The target is a flavin reductase from Pseudomonadota, an enzyme that uses NADH to reduce flavins.

Target sequence: MGMSDSVAFKTAMRRVPAPVTVISAAHRGERRGLTATAVCSVSAEPPQLLVCVNKRVRAHDAIGLAGYFGVNYLSHGQADVAHAFSSPSGAPGARFETGDWTEGETGAPLLRDALATFECRVVQAVDGGTHTLYIGEIVGMTDRDDLSLLYKSGLFSAA

The binder, a 71-residue miniprotein, starts as: SKKTVTVDYQLIYDDDGDLLFARFFIEIITTDDETGEEEILPNVMNVPFDSGEIDEVEKFYKTLKKVLLNA

Predicted complex (target, then binder):
């Protein structure tokens, strides 16, 4: 019986930090984004990611209407970006005043100094109840040799 | 190619016993029909849910598994 191994695994996994991203999109000149850890790799060939976006956040409709999005993995020095995109926004686009944002080929906002960026074309959107699951095929990417920003138990750290 | 998708999850609660998120453990294995080579994609994904949404986690799990299998 592997119950003690399964329990030990699940207990250890509660302590595992998660990489922090900002999921970004733009539609009709309005930039939207949210801090998220709900990202997973789906396929290497073709290269595809899945992102889960709560239907109530503004970025949700922007992704669906634009048909493109950015996944911006944050570097350890970008906790300020993580906070800006997880806090309530005042004016439209105010969150994007934190961080050095550029525009990808699709129009998706991309964070210039991110640990990694993946510019994605939406190839599937699936109704997941409270969230939409967007599958994106990667059409552009960048990466840097740096430490990542991780989220664990309400705290940001470097690794 | 042949694809196997394994998805499991656990519910993570705050100190007051309110649901914070579901942590999904995902493994996608793709096997090339001609060479027998395997590509293994392990993922851990945290999806926030409110306490009132606990029933939505199981529905989400089922949808996620189908989406990953068909992707």
């Amino acid at each position: 019986m592997g119950m003690s191994d399964s329990v030990a695994f699940k207990t250890a996994m509660r302590r595992v930090p998660a990489p922090v991203t900002v999921i970004s999109a733009a539609h009709r000149g309005e930039r939207r984004g949210l801090t998220a850890t709900a990202v997973c790799s789906v396929s290497a060939e073709p290269p595809q990611l899945l992102v889960c976006v709560n239907k109530r956040v503004r970025a949700h409709d922007a992704i669906g209407l634009a048909g493109y999005f950015g996944v911006n993995y944050l570097s350890h020095g970008q906790a300020d970006v993580a906070h800006a995109f997880s806090s309530p926004s005042g004016a439209p686009g105010a969150r994007f005043e934190t961080g050095d944002w550029t525009e990808g080929e699709t129009g998706a906002p991309l964070l210039r100094d991110a640990l990694a960026t993946f510019e994605c074309r939406v190839v599937q959107a699936v109704d997941g109840g409270t969230h939409t699951l967007y599958i994106g095929e990667i059409v552009g990417m960048t990466d840097r040799d740096d430490l990542s920003l991780l989220y664990k138990s309400g705290l940001f750290s470097a690794a | 190619s042949k694809k196997t998708v394994t998805v499991d999850y656990q519910l993570i609660y705050d100190d007051d016993g309110d649901l914070l998120f579901a942590r999904f453990f995902i493994e996608i294995i793709t096997t090339d029909d001609e060479t027998g080579e395997e590509e293994i994609l392990p993922n851990v994904m945290n999806v926030p849910f409110d306490s009132g949404e606990i029933d939505e986690v199981e529905k989400f799990y089922k949808t996620l598994k189908k989406v990953l299998l068909n992707a």

The site covers the target's strands around Cys40, Leu50 and Leu133, the adjoining loops, and a helix bearing Met13 and Arg14. The binder meets it with three strands, a loop and a helix. All structures and outcomes here are computed, each effect coming from a comparison of predicted interfaces. Every candidate is built on the parent, the best design so far.

## Candidate 1: E39S, L41V

The predicted affinity for E39S with L41V is compromised. Both lie on the binder's third strand. Glu39 only grazed target Ala44, but Leu41 rested against target Ser43, a contact the shorter valine loses. That may be the cost, and the parent stays.

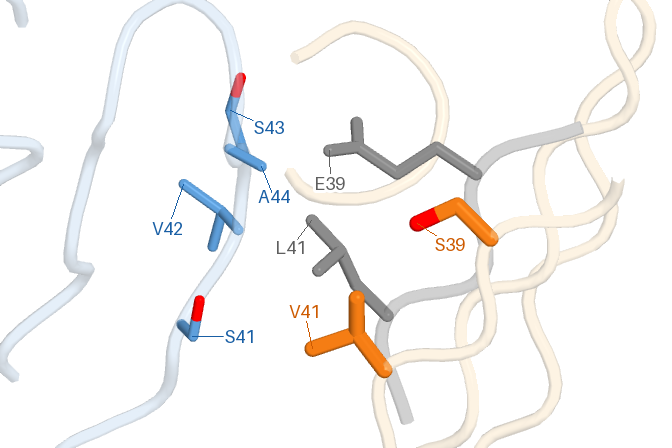
L41V and E39S near target Ser41, Val42, Ser43 and Ala44, with old side chains gray, new ones orange and target residues blue. Here and below, any dashes link polar atoms that lie close in one sampled model; the text goes by what most predictions agree on, which may be fewer bonds.

## Candidate 2: E39I, V44T

E39I with V44T is expected to leave affinity about intact. Ile39 brushes target Ala44 as glutamate did. On the same strand, the more polar Thr44 gives up valine's contact with target Met13, which thus seems dispensable. Neither mutation is kept.

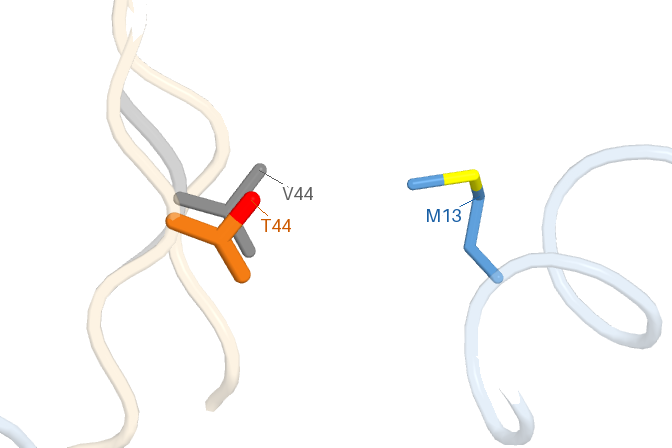
V44T beside target Met13.

## Candidate 3: I28E, V67I

With I28E and V67I, the binder is predicted to hold the target far less firmly, and its placement becomes uncertain. Ile28, on the second strand, lay against target Val42, while the helix's Val67 met target Val126 and Ile135. A charge at a greasy contact is the likelier culprit, though both mutations are dropped.

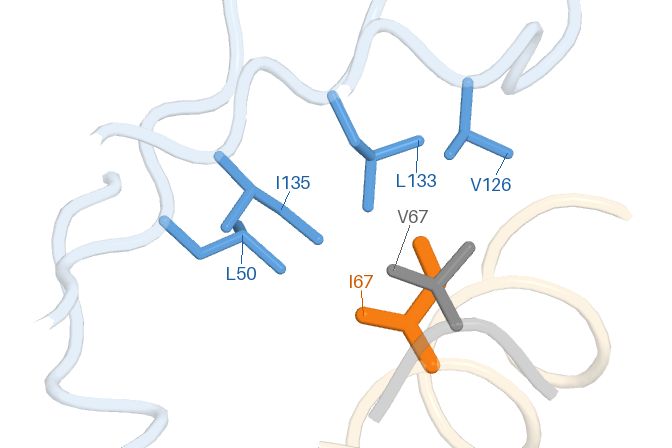
V67I with target Leu50, Val126, Leu133 and Ile135.

## Candidate 4: E53L, L64I, L68T

Predicted affinity for E53L, L64I and L68T falls sharply, with no reliable binding mode. In the parent's helix, Glu53 touches target Thr130, Leu64 covers target Leu50 and Leu133, and Leu68 skims target Val42. Two new β-branched residues could unsettle the helix, but blame cannot be assigned.

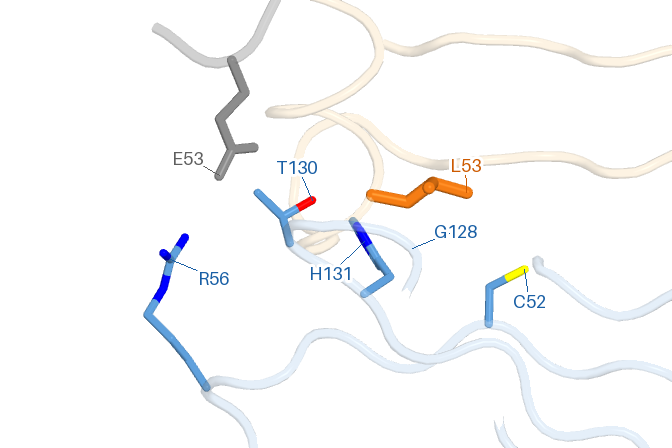
E53L, laid onto the parent's pose, near target Arg56, Thr130 and His131.

## Candidate 5: E39D, D50E

E39D with D50E is expected to change affinity little, so the parent stands. Asp39 still grazes target Ala44. In the binder's loop, the longer Glu50 loses aspartate's salt bridge to target Arg56, suggesting that this bridge alone matters little.

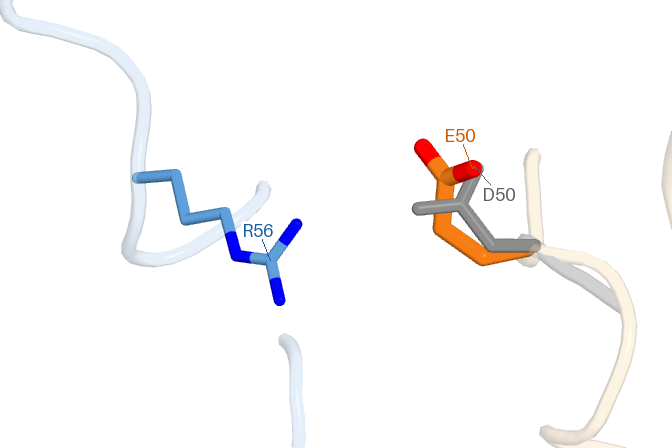
D50E beside target Arg56.

## Candidate 6: R23V, T63S

With R23V and T63S, the modelled hold is weaker, and both are discarded. Arg23, on the second strand, hydrogen-bonded to the backbone of target Met13 and Arg14, which a valine side chain cannot do. On the helix, Ser63 gains a bond to the backbone of target Asp127, apparently too little to compensate.

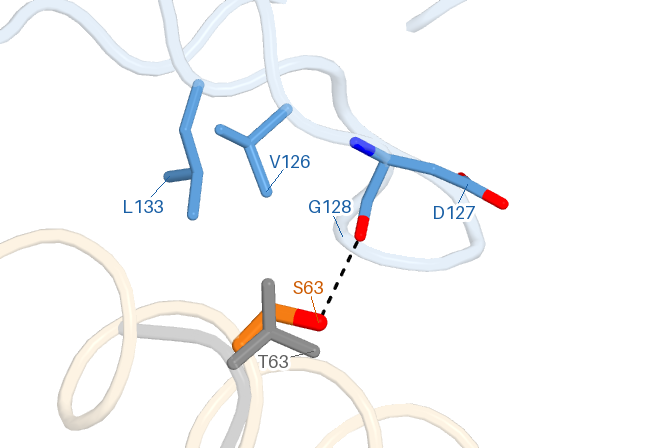
T63S near target Val126, Asp127, Gly128 and Leu133.

## Candidate 7: N46D, E56D

Predicted affinity for N46D with E56D is improved, and this becomes the parent. On the third strand, Asn46 made only glancing contacts, whereas Asp46 hydrogen-bonds through its backbone to target Thr37 and Ala38. The helix's Asp56 keeps glutamate's contact with target Thr130. Better seating of the strand may explain the gain, though neither mutation is isolated.

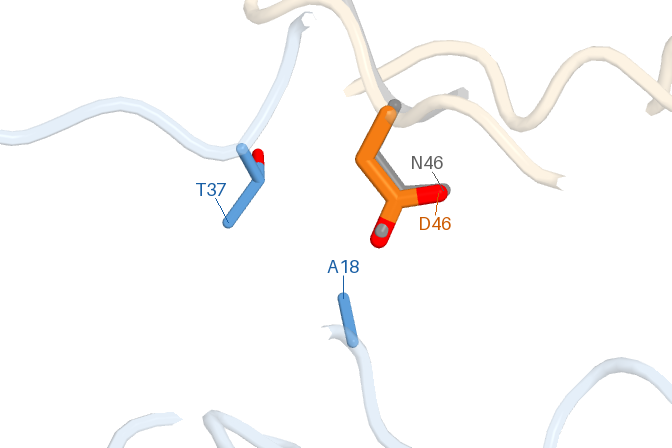
N46D beside target Ala18 and Thr37.

## Candidate 8: N43Q, F60T, T63K

N43Q, F60T and T63K together are expected to raise affinity, and all carry forward. On the third strand, Gln43 preserves asparagine's contacts with target Cys40 and Ser41. On the helix, Thr60 trades phenylalanine's broad contact with target Cys52, Gly128, His131 and Leu133 for a hydrogen bond to the Gly128 backbone. Lys63 lies along target Val126 and Gly128, which threonine merely skimmed.

Binder Lys59 also reaches the target's glycine loop, and Glu53 bonds to target Asn54. Perhaps removing the ring lets the helix settle closer.

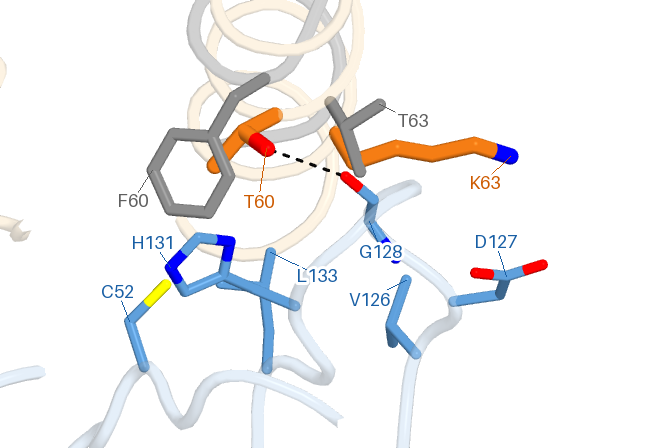
F60T and T63K near target Cys52, Val126, Gly128, His131 and Leu133.

## Candidate 9: D46N, G52F

With D46N and G52F, the binder is predicted to hold about as firmly, and the parent remains. Asn46 keeps the backbone bonds to target Thr37 and Ala38, so they do not require aspartate. On the helix, Phe52 adds a contact with target Arg56 that glycine lacked, without net benefit.

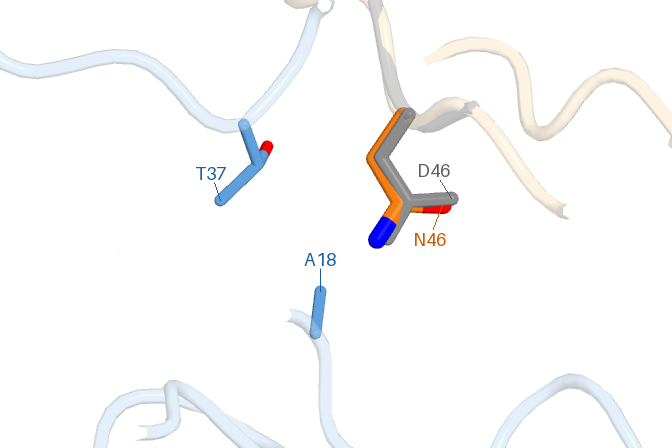
D46N beside target Ala18 and Thr37.

## Candidate 10: R23F, M45L

Predicted affinity for R23F with M45L is severely compromised, and the binder cannot be placed reliably. Phenylalanine cannot replace Arg23's bonds to the backbone of target Met13 and Val16. Met45, on the third strand, nestled among target Ala38, Val39, Cys40 and Leu50, where branched leucine may fit poorly. Either could be responsible.

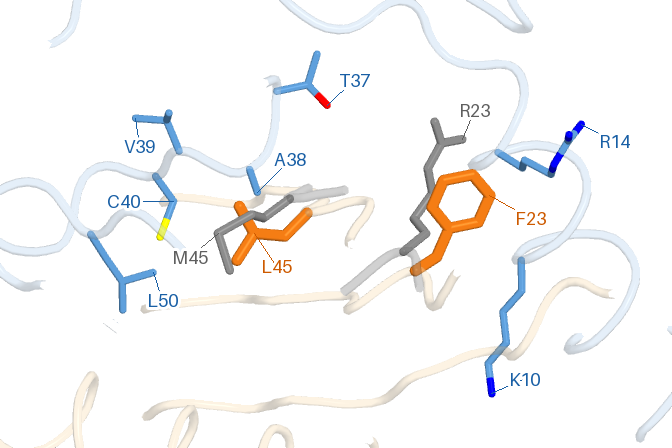
M45L and R23F near target Arg14, Ala38, Val39, Cys40 and Leu50.

## Candidate 11: I26M, E53S

I26M with E53S is expected to lower affinity greatly. Met26, on the second strand, retains isoleucine's contact with target Cys40. Ser53, however, loses glutamate's hydrogen bond to target Asn54, salt bridge to Arg56 and contact with Thr130. Binder Asp50 releases target Arg56 too, so this polar network is the probable casualty.

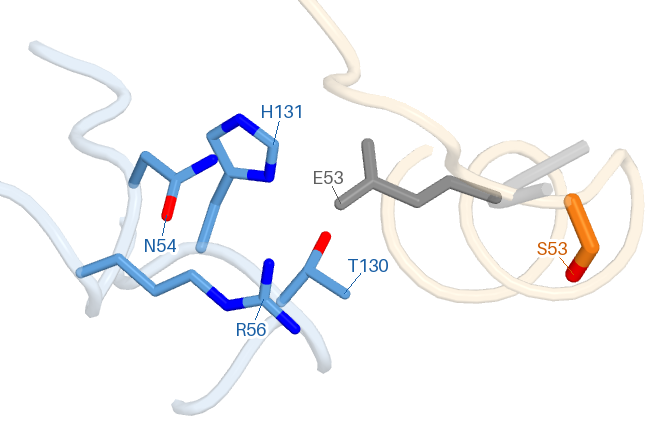
E53S near target Asn54, Arg56, Thr130 and His131.

## Candidate 12: F25V, D46N, L68R

With F25V, D46N and L68R, the modelled hold is far weaker and the binder shifts. Val25, on the second strand, scarcely reaches target Met13, which phenylalanine covered. Arg68 abandons leucine's contact with target Val42, and Asn46 loses the bond to target Ala38. Since D46N was tolerated earlier, the lost hydrophobic contacts look more to blame.

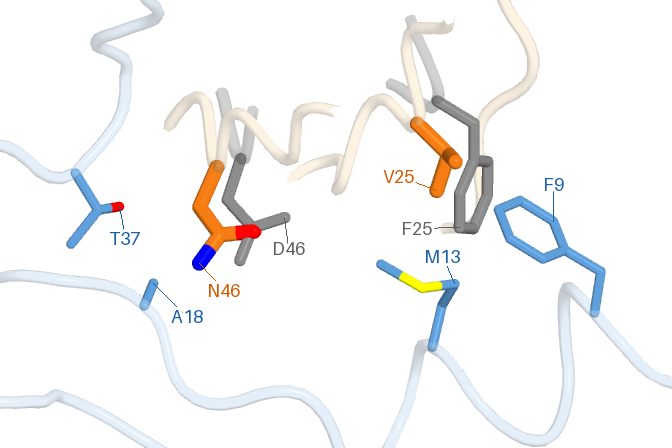
D46N and F25V near target Phe9, Met13, Ala18 and Thr37.

## Candidate 13: K3R, V67I

Predicted affinity for K3R with V67I is improved, giving a new parent. On the first strand, Arg3 hydrogen-bonds to the backbone of target Val42, which lysine only brushed. Ile67 extends valine's contacts from target Val126 and Ile135 to Leu50 and Leu133, plausibly filling the patch better. This also points to I28E as the trouble in candidate 3, although the parent differed then.

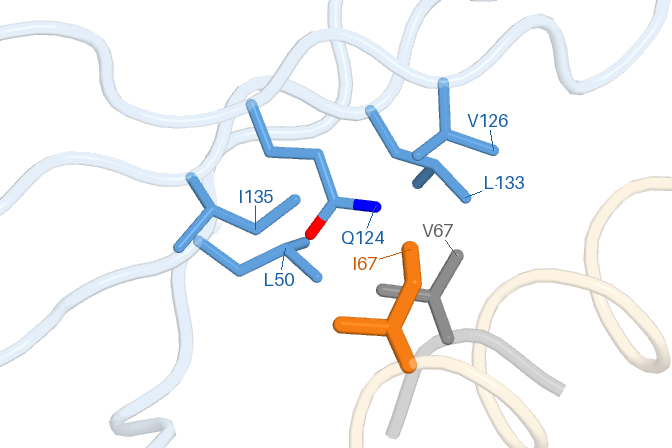
V67I among target Leu50, Val126, Leu133 and Ile135.

## Candidate 14: D56I, I67F

D56I with I67F is expected to lower affinity steeply, leaving no trustworthy placement. Isoleucine removes the binder's acid beside target Thr130, and phenylalanine may overfill the patch around target Leu50 and Ile135 that Ile67 occupied. The two effects cannot be separated.

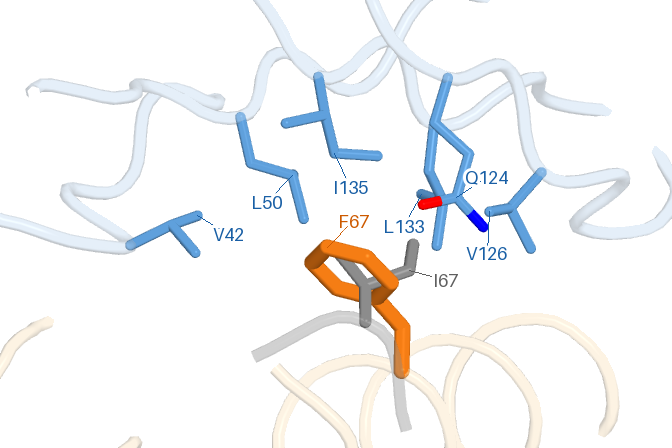
I67F near target Leu50, Val126, Leu133 and Ile135.

## Candidate 15: F49S, L68V

With F49S and L68V, the predicted hold is much weaker and the docking uncertain. In the parent, the loop's Phe49 leans on target His131 and the helix's Leu68 on target Val42. Both side chains shrink, probably stripping support from opposite ends of the helix.

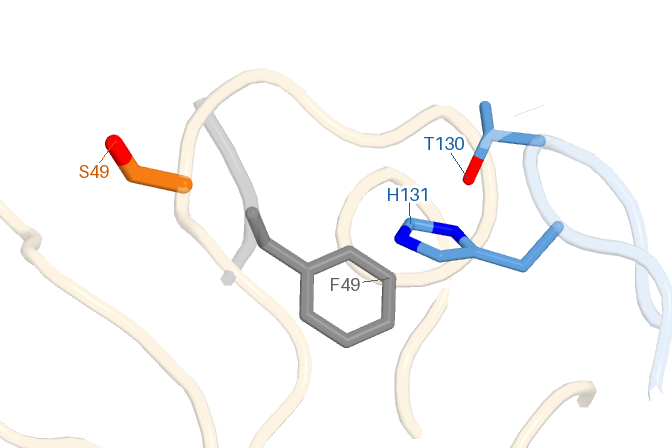
F49S, laid onto the parent's pose, beside target Thr130 and His131.

## Candidate 16: D46N, D50P, G52F

Predicted affinity for D46N, D50P and G52F is reduced. Asn46 keeps its backbone bonds and Phe52 meets target Arg56, as in the neutral candidate 9, so suspicion falls on Pro50. It loses the salt bridge to target Arg56, but so did the tolerated Glu50. Removing the charge or constraining the loop may matter more.

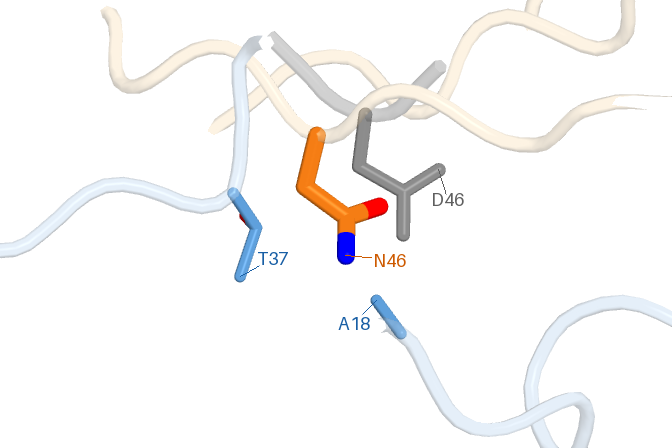
D46N beside target Ala18 and Thr37.

## The final design

Candidate 13 is the overall best, carrying K3R, N43Q, N46D, E56D, F60T, T63K and V67I. Its interface is confidently modelled, and its predicted affinity far exceeds the starting design's.

Final sequence: SKRTVTVDYQLIYDDDGDLLFARFFIEIITTDDETGEEEILPQVMDVPFDSGEIDDVEKTYKKLKKILLNA

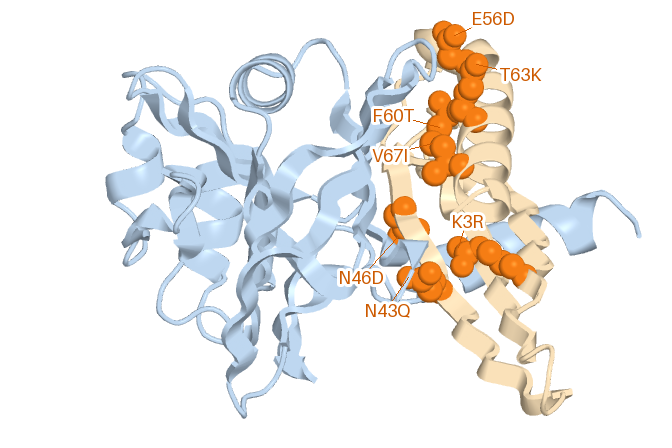
The final complex, with the target pale blue, the binder pale orange and side chains that differ from the start as orange spheres.

## What this target wants

The predictions favor a binder strand that hydrogen-bonds along target Thr37 to Ser41, with Gln43, Met45 beside target Leu50, and Asp or Asn at 46. They favor arginines at binder positions 3 and 23 to reach target backbone, and aromatic rings at 25 and 49 against target Met13 and His131.

Along the helix, the preferred pattern runs from polar to hydrophobic. Glu53, supported by an acid at 50, faces target Asn54 and Arg56, while Asp56, Thr60 and Lys63 follow the target from Thr130 back to Val126. Leu64, Ile67 and Leu68 then cover the greasy surface around target Leu50, Ile135 and Val42.

Most mutations were tried in groups, so the warnings are inferences. The predictions disfavor charge at binder positions 28 or 68, hydrophobic replacements for Arg23, smaller residues at 25, 49 or 53, proline at 50, and a ring at 67.